# Nanobody mutations against a Rieske 2Fe-2S domain-containing protein

A phenylalanine on a strand marks the site where this nanobody meets its target, a Rieske 2Fe-2S domain-containing protein. All structures and outcomes here come from a structural model, so they are plausible predictions that no measurement has confirmed.

Target: MAQWYRVASVGDVGEGAAIAVKAGFAQIALYKSSGQFYAIDGVCAHKGGPMGEGFVQDGCATCPWHGWQYDLQTGACATTPGVKLKSYAVKVEGNEVFVEV

Starting nanobody: QVQLVESGGGLVQAGGSLRLSCAASGITLSIPTVGWYRQAPGKERELVAGITSRSGIRYYADSVKGRFTISRDNAKNTVYLQMNSLKPEDTAVYYCAAKVTLDGYSEYWGQGTQVTVSS

Predicted structure:
Amino acid sequence: MAQWYRVASVGDVGEGAAIAVKAGFAQIALYKSSGQFYAIDGVCAHKGGPMGEGFVQDGCATCPWHGWQYDLQTGACATTPGVKLKSYAVKVEGNEVFVEV
Amino acid sequence: QVQLVESGGGLVQAGGSLRLSCAASGITLSIPTVGWYRQAPGKERELVAGITSRSGIRYYADSVKGRFTISRDNAKNTVYLQMNSLKPEDTAVYYCAAKVTLDGYSEYWGQGTQVTVSS
């Protein structure tokens, strides 16, 4: 059954930046772009790089190891079509950020 | 103990240049993703430029693209931010930060260096 997990405070992530968070057993990268939060799988599909150490660039999450890019909204890999990271619903309540896993 | 120390800030006229340095001890800066952040009074902290770990991919905020350059000197364990064509709106405290996900997630922050651009 899907559950909402509190993963961060609003101020924990700067514009264009990412952090690594956990929701239950899920490893998640949380991004802030244009004032909104996005959550995708924290492990890059290429070689397992840590997505939460990356940046937002051109609407994409960028893996820091080999530069693979994933659409923030869908998780679809722009670098290698047909590859996708799971994306997660995000909500903000007060000063807290939640991710549904 | 991890320590990041910023330097190179100061007062400069609009159109001028500054080079910020982020020297590290207790951590090798070629391994983590390193970012330069800035915070002006009354504003949220924002990522200005970043350099990724292995690939060396560089990120720039739209407001500084074409004017700022991030670079890494692994021999000196130092990351730089070259700031050209400075504008009054670049006035802020600039911080460097390193992100590490080994055995969890850690962020290491420097103390900040003030950059003031006069018109």

Residues are numbered sequentially along each chain, not by an antibody scheme. Mutations are always in the nanobody. Each variant is compared with the reference, the best design so far, which is initially the starting nanobody.

1. Q: In CDR2, Ser53 hydrogen-bonds to the backbone of the target's Pro64. What does Ser53 to Gly do?

A: Predicted affinity is lower, and the variant has no reliable docked position. Glycine lacks the hydroxyl and may also loosen the loop.

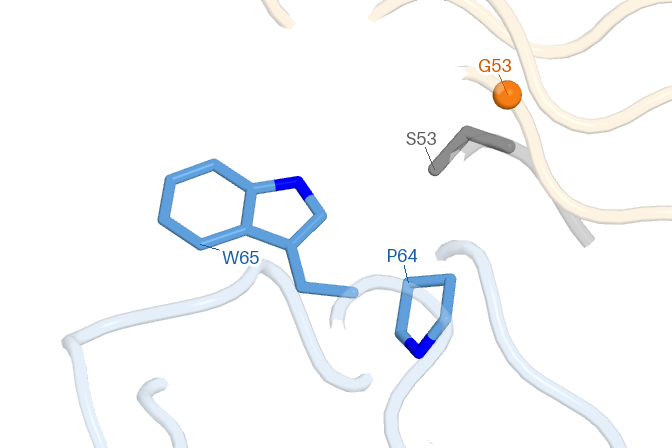
Ser53 to Gly near the target's Pro64 and Trp65, with the old side chain gray, the new one orange and target residues blue. Each close-up shows one of several predicted models, with close polar atoms joined by dashes; the text counts only contacts that most of the models share.

2. Q: Thr52, also in CDR2, rests against the target's Phe55 and Pro64 and hydrogen-bonds to the proline's backbone. How does Thr52 to Asn fare?

A: It is predicted to destabilize the complex, and the new contacts are uncertain. Asparagine can hydrogen-bond but may fit these rings less well than threonine's compact branch.

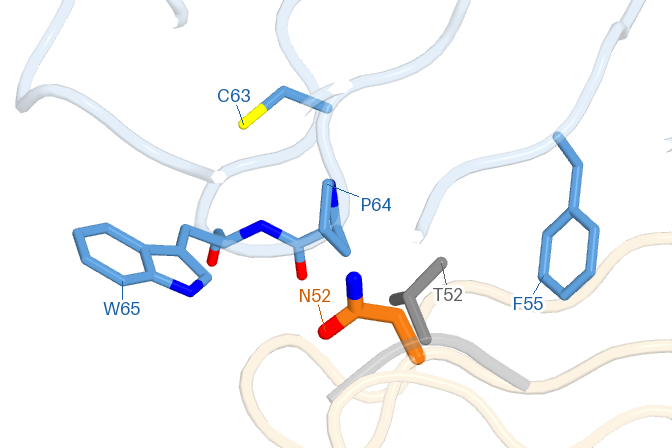
Thr52 to Asn, laid onto the earlier pose, near the target's Phe55 and Pro64.

3. Q: Pro32 in CDR1 grazes the target's Glu53, while Tyr59 in CDR2 lies against the target's Phe55 and Val56. What follows from Pro32 to Ala with Tyr59 to Arg?

A: The modelled interaction gets weaker, with no dependable placement. This variant cannot separate the effects of the two mutations.

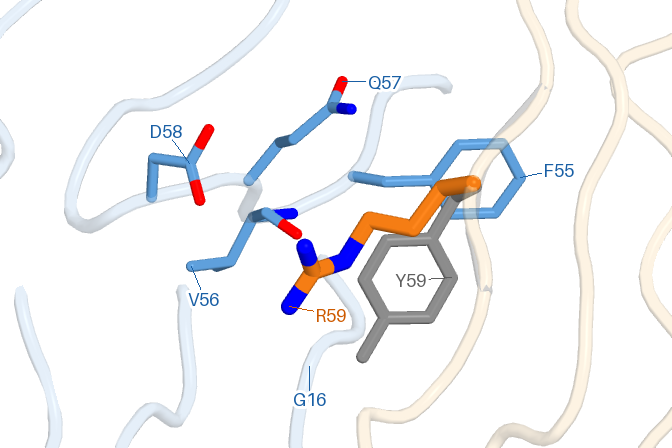
Tyr59 to Arg, laid onto the earlier pose, near the target's Phe55 and Val56.

4. Q: And Pro32 to Ala alone, at that light contact with the target's Glu53?

A: It is computed to be unfavorable, and the docking is uncertain. So slight a contact explains little; proline's rigidity may help shape CDR1.

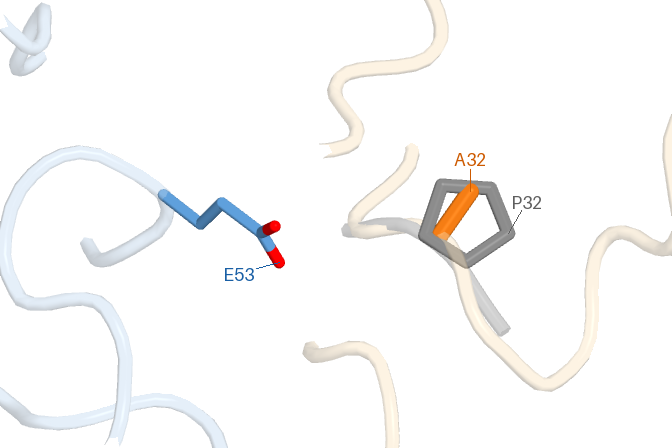
Pro32 to Ala near the target's Glu53.

5. Q: What about Tyr59 to Ser, which replaces the ring lying on the target's Phe55 and Val56?

A: Predicted affinity falls. Serine offers less surface, but without a trustworthy pose the cause remains open.

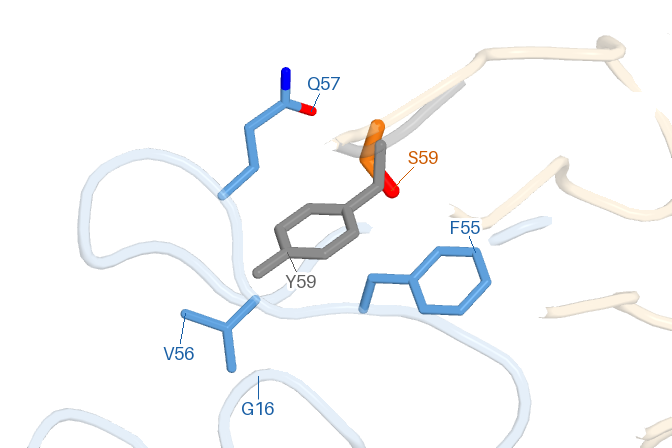
Tyr59 to Ser, laid onto the earlier pose, near the target's Phe55 and Val56.

6. Q: Tyr59 touches the target's Phe55 and Val56, whereas Ser106 in CDR3 has no steady partner. What happens with Tyr59 to Arg plus Ser106 to Lys?

A: The pair is predicted to stabilize the complex, and this variant becomes the reference. Arg59 packs against the target's Phe55 and hydrogen-bonds to the Val56 backbone, while Lys106 makes no lasting contact. Framework Arg45 gains a hydrogen bond to the backbone of the target's Gly11. The new bonds may help, but neither mutation can be credited alone.

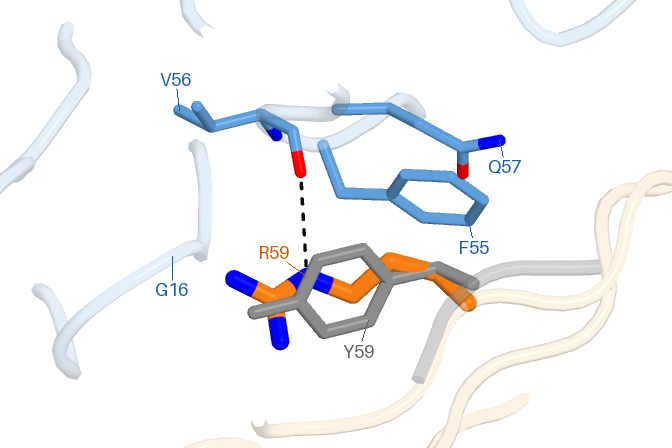
Tyr59 to Arg near the target's Phe55, Val56 and Gln57.

7. Q: In this reference, Thr52 still leans on the target's Phe55 and Pro64. How does Thr52 to Asn do here?

A: Predicted affinity is much lower, again without a settled pose. The mismatch in shape probably persists.

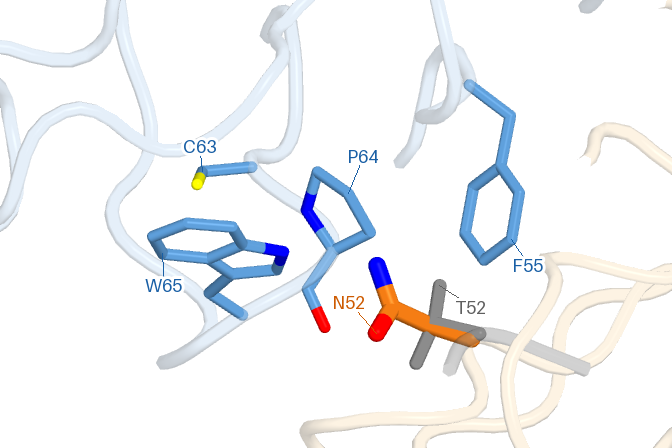
Thr52 to Asn, laid onto the earlier pose, near the target's Phe55 and Pro64.

8. Q: Glu107 in CDR3 only brushes the target's Ile19. What is the effect of Glu107 to Tyr?

A: The modelled interaction gets far weaker, and the nanobody cannot be placed reliably. The marginal original contact does not explain so large a loss.

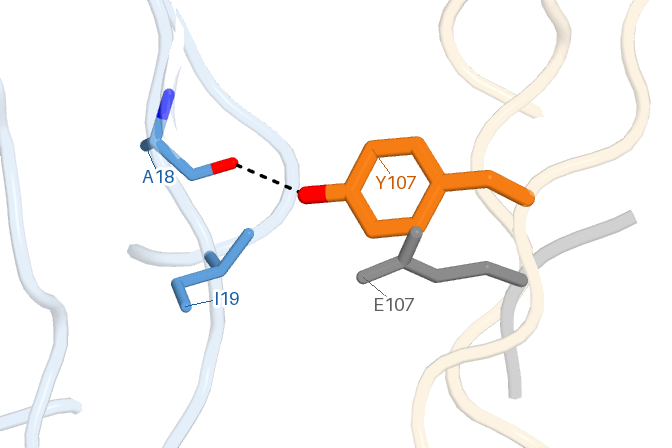
Glu107 to Tyr near the target's Ala18 and Ile19.

9. Q: Thr52 to Val keeps the branched shape that meets the target's Phe55 and Pro64. What results?

A: It is computed to be strongly unfavorable, leaving the docking unresolved. Valine has a methyl in place of the hydroxyl, which suggests that shape alone is insufficient.

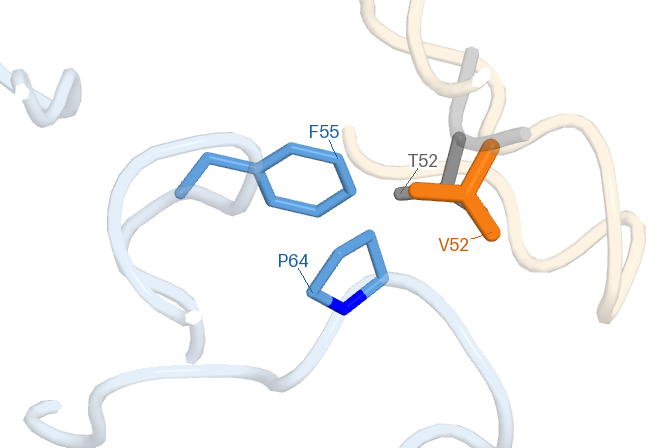
Thr52 to Val near the target's Phe55 and Pro64.

10. Q: How does Thr52 to Glu behave against the target's same two rings, Phe55 and Pro64?

A: It is predicted to destabilize the complex greatly, and no clear pose emerges. A longer, charged side chain probably suits this nonpolar spot poorly.

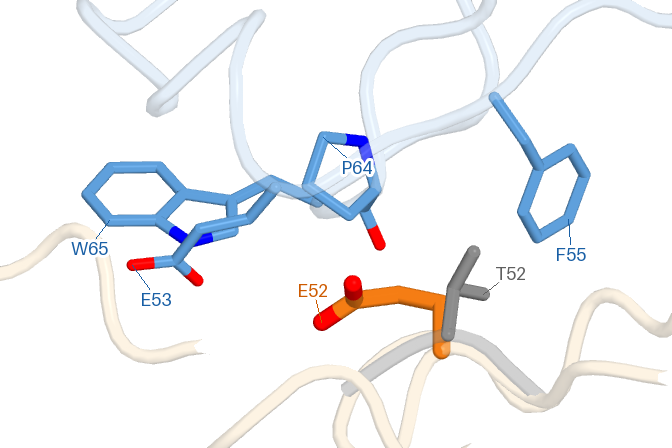
Thr52 to Glu, laid onto the earlier pose, near the target's Glu53, Phe55 and Pro64.

11. Q: Arg59 lies on the target's Phe55 and bonds to the Val56 backbone. What does Arg59 to Gly bring?

A: Predicted affinity is higher, making this the reference. Gly59 just skims the target's Phe55 and Gln57, but the framework gains contacts: Tyr37 with the target's Ala17, and Arg45 and Glu46 with its Glu15. The nanobody's Ser55 loses its contacts with the target's Pro64, Trp65 and His66. Since serine at 59 did not help earlier, a shift in docking is a likelier explanation than small size itself.

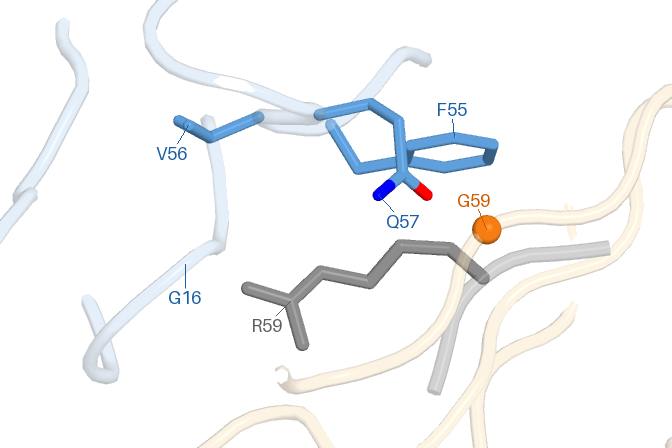
Arg59 to Gly near the target's Phe55, Val56 and Gln57.

12. Q: Arg54 in CDR2 has no steady target contact in this reference. What comes of Arg54 to His?

A: The mutation is computed to be favorable and is carried forward. His54 has no consistent partner either, so contacts do not account for the gain.

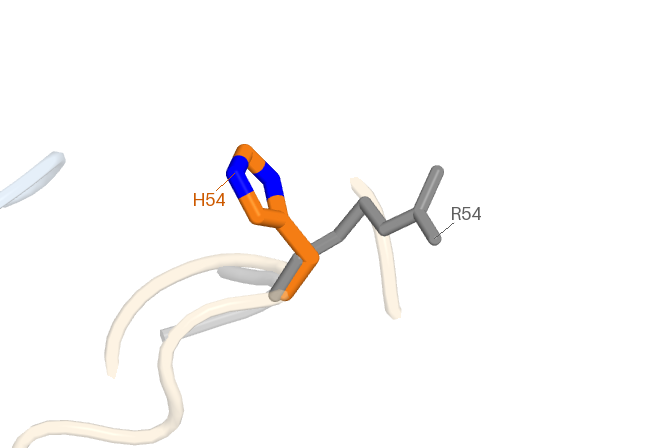
Arg54 to His, with no target residue close enough to be drawn.

13. Q: Ile51 in CDR2 grazes the target's Phe55. Thr101 in CDR3 packs against the target's Pro50 and Glu53, hydrogen-bonding to the glutamate through both backbone and side chain. What of Ile51 to Ser with Thr101 to Arg?

A: The modelled interaction becomes much weaker. Ser51 still grazes the target's Phe55, and Arg101 keeps Pro50 but trades the hydrogen bonds to Glu53 for a salt bridge. Among other shifts, the nanobody's Tyr105 leaves the target's Ile19 for Glu53. The salt bridge may be a poor exchange, though Ser51 could also contribute.

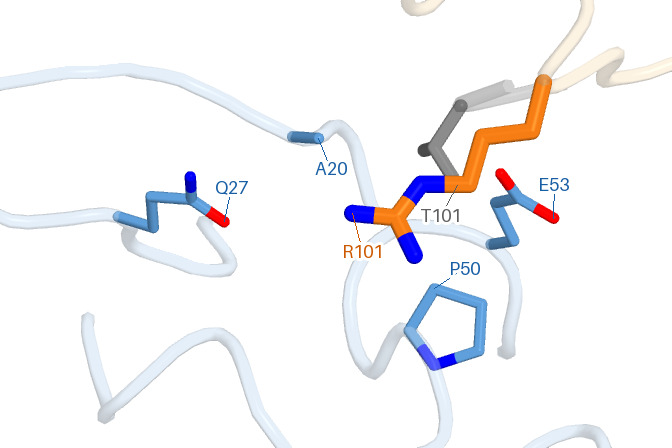
Thr101 to Arg near the target's Pro50 and Glu53.

14. Q: Arg58 in CDR2 lightly touches the target's Phe55 and Gln57. How does Arg58 to Phe turn out?

A: Predicted affinity drops sharply, with no credible docked arrangement. Those faint contacts give no clear reason.

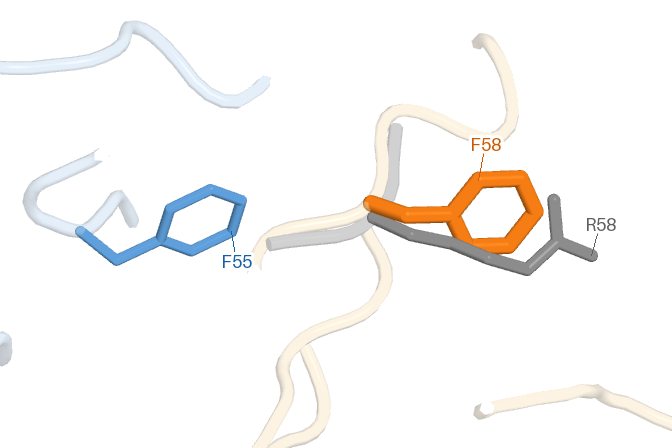
Arg58 to Phe near the target's Phe55.

15. Q: Tyr105 in CDR3 covers the target's Ile19 and Ala20. What does Tyr105 to Arg change?

A: It is predicted to destabilize the complex. Arg105 hardly reaches the target's Ala20, and the nanobody's Thr101 loses its packing on the target's Pro50. An aromatic ring probably suits this hydrophobic patch better than a flexible, charged chain.

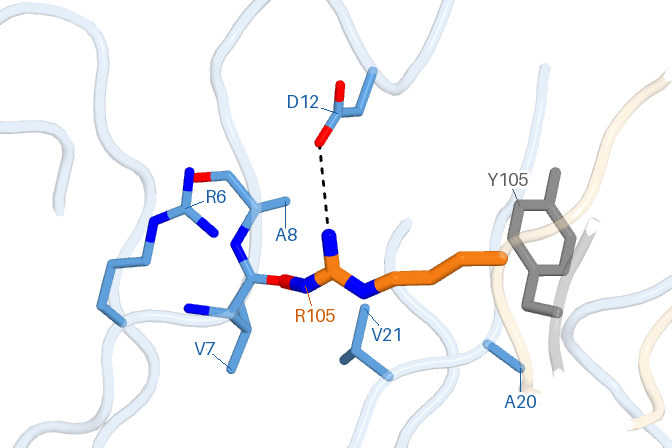
Tyr105 to Arg, with the old binder laid onto the new pose, near the target's Ala20 and Val21.

16. Q: Gly59 makes only glancing contact with the target's Phe55 and Gln57. With His54 now present, what does Gly59 to Arg do?

A: The modelled interaction gets stronger, and the variant becomes the reference. Arg59 packs against the target's Gly16, Phe55 and Gln57 and hydrogen-bonds to the Val56 backbone. The nanobody's Ile57 moves from the target's His66 to Phe55, and its Tyr60 loses a backbone hydrogen bond to the target's Gln57. Arginine touches more residues than before, so its value seems to depend on the surrounding pose.

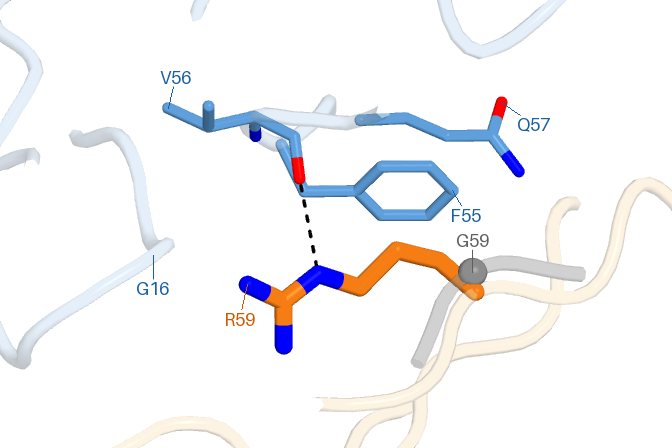
Gly59 to Arg near the target's Gly16, Phe55, Val56 and Gln57.

17. Q: Thr101 sits against the target's Pro50 and hydrogen-bonds to its Glu53. What happens with Thr101 to Lys?

A: Predicted affinity is far lower. Lys101 scarcely meets the target's Glu53, and the nanobody's Thr33 stops packing on that glutamate, although its Lys99 gains a hydrogen bond to the target's Gly54 backbone. As with arginine, a long positive side chain seems unable to replace threonine's close fit.

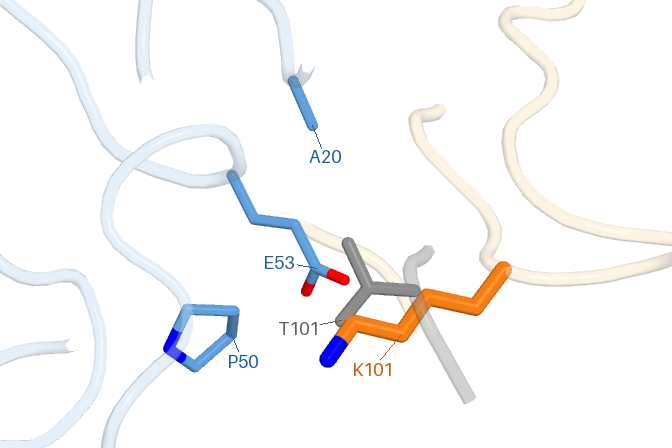
Thr101 to Lys near the target's Pro50 and Glu53.

18. Q: Thr33 in CDR1 packs against the target's Glu53 and Phe55, and Thr52 against its Phe55 and Pro64. They hydrogen-bond to the Glu53 and Pro64 backbones, respectively. What follows from Thr33 to Ile with Thr52 to Leu?

A: The pair is computed to be highly unfavorable, and its placement is uncertain. Both mutations remove a hydroxyl and add bulk, so either could be responsible.

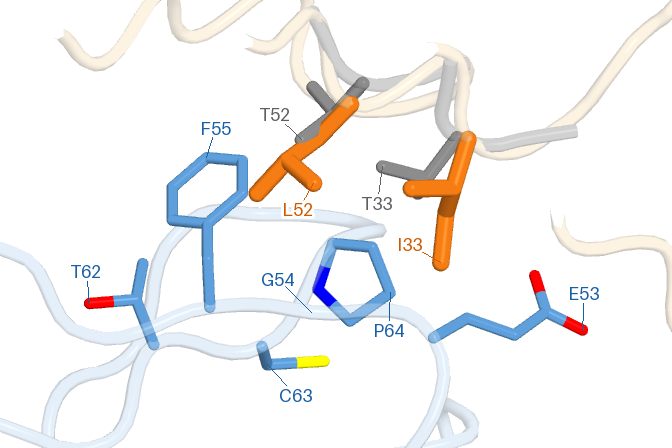
Thr33 to Ile and Thr52 to Leu, laid onto the earlier pose, near the target's Glu53, Phe55 and Pro64.

The best design is variant 16, which carries Arg54 to His, Tyr59 to Arg and Ser106 to Lys. Its predicted affinity is far higher than that of the starting nanobody, and its interface is modelled with confidence.

Final nanobody: QVQLVESGGGLVQAGGSLRLSCAASGITLSIPTVGWYRQAPGKERELVAGITSHSGIRRYADSVKGRFTISRDNAKNTVYLQMNSLKPEDTAVYYCAAKVTLDGYKEYWGQGTQVTVSS

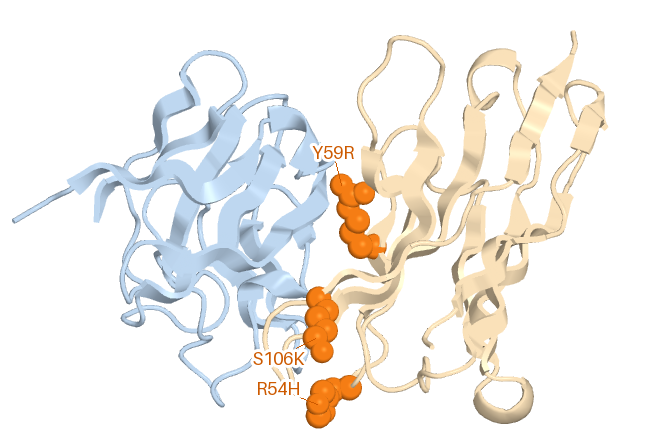
The final complex, with the target pale blue, the nanobody pale orange and side chains that differ from the start as orange spheres.

## What this target wants from a binder

The predictions favor surrounding the target's Phe55 with the nanobody's Thr33, Leu47, Thr52, Ile57 and Arg59, while hydrogen-bonding to the nearby target backbone. Position 52 appears to need both threonine's shape and its hydroxyl. At 59, arginine supplies packing and a backbone hydrogen bond, though its advantage depends on context. His54 lies against the target's Trp65 in the final model.

In CDR3, they favor a short, polar Thr101 at the target's Glu53 and an aromatic Tyr105 over its Ile19 and Ala20. The framework also contributes untested contacts: Glu44 forms a salt bridge with the target's Lys32, and Arg45 and Leu47 pair with the Glu15 backbone.

The predictions disfavor replacing Thr52, removing the Ser53 side chain, and putting long positive residues at 101 or 105. They also warn against treating light contacts as free to change, since the mutations tried at Pro32, Arg58 and Glu107 all lower predicted affinity.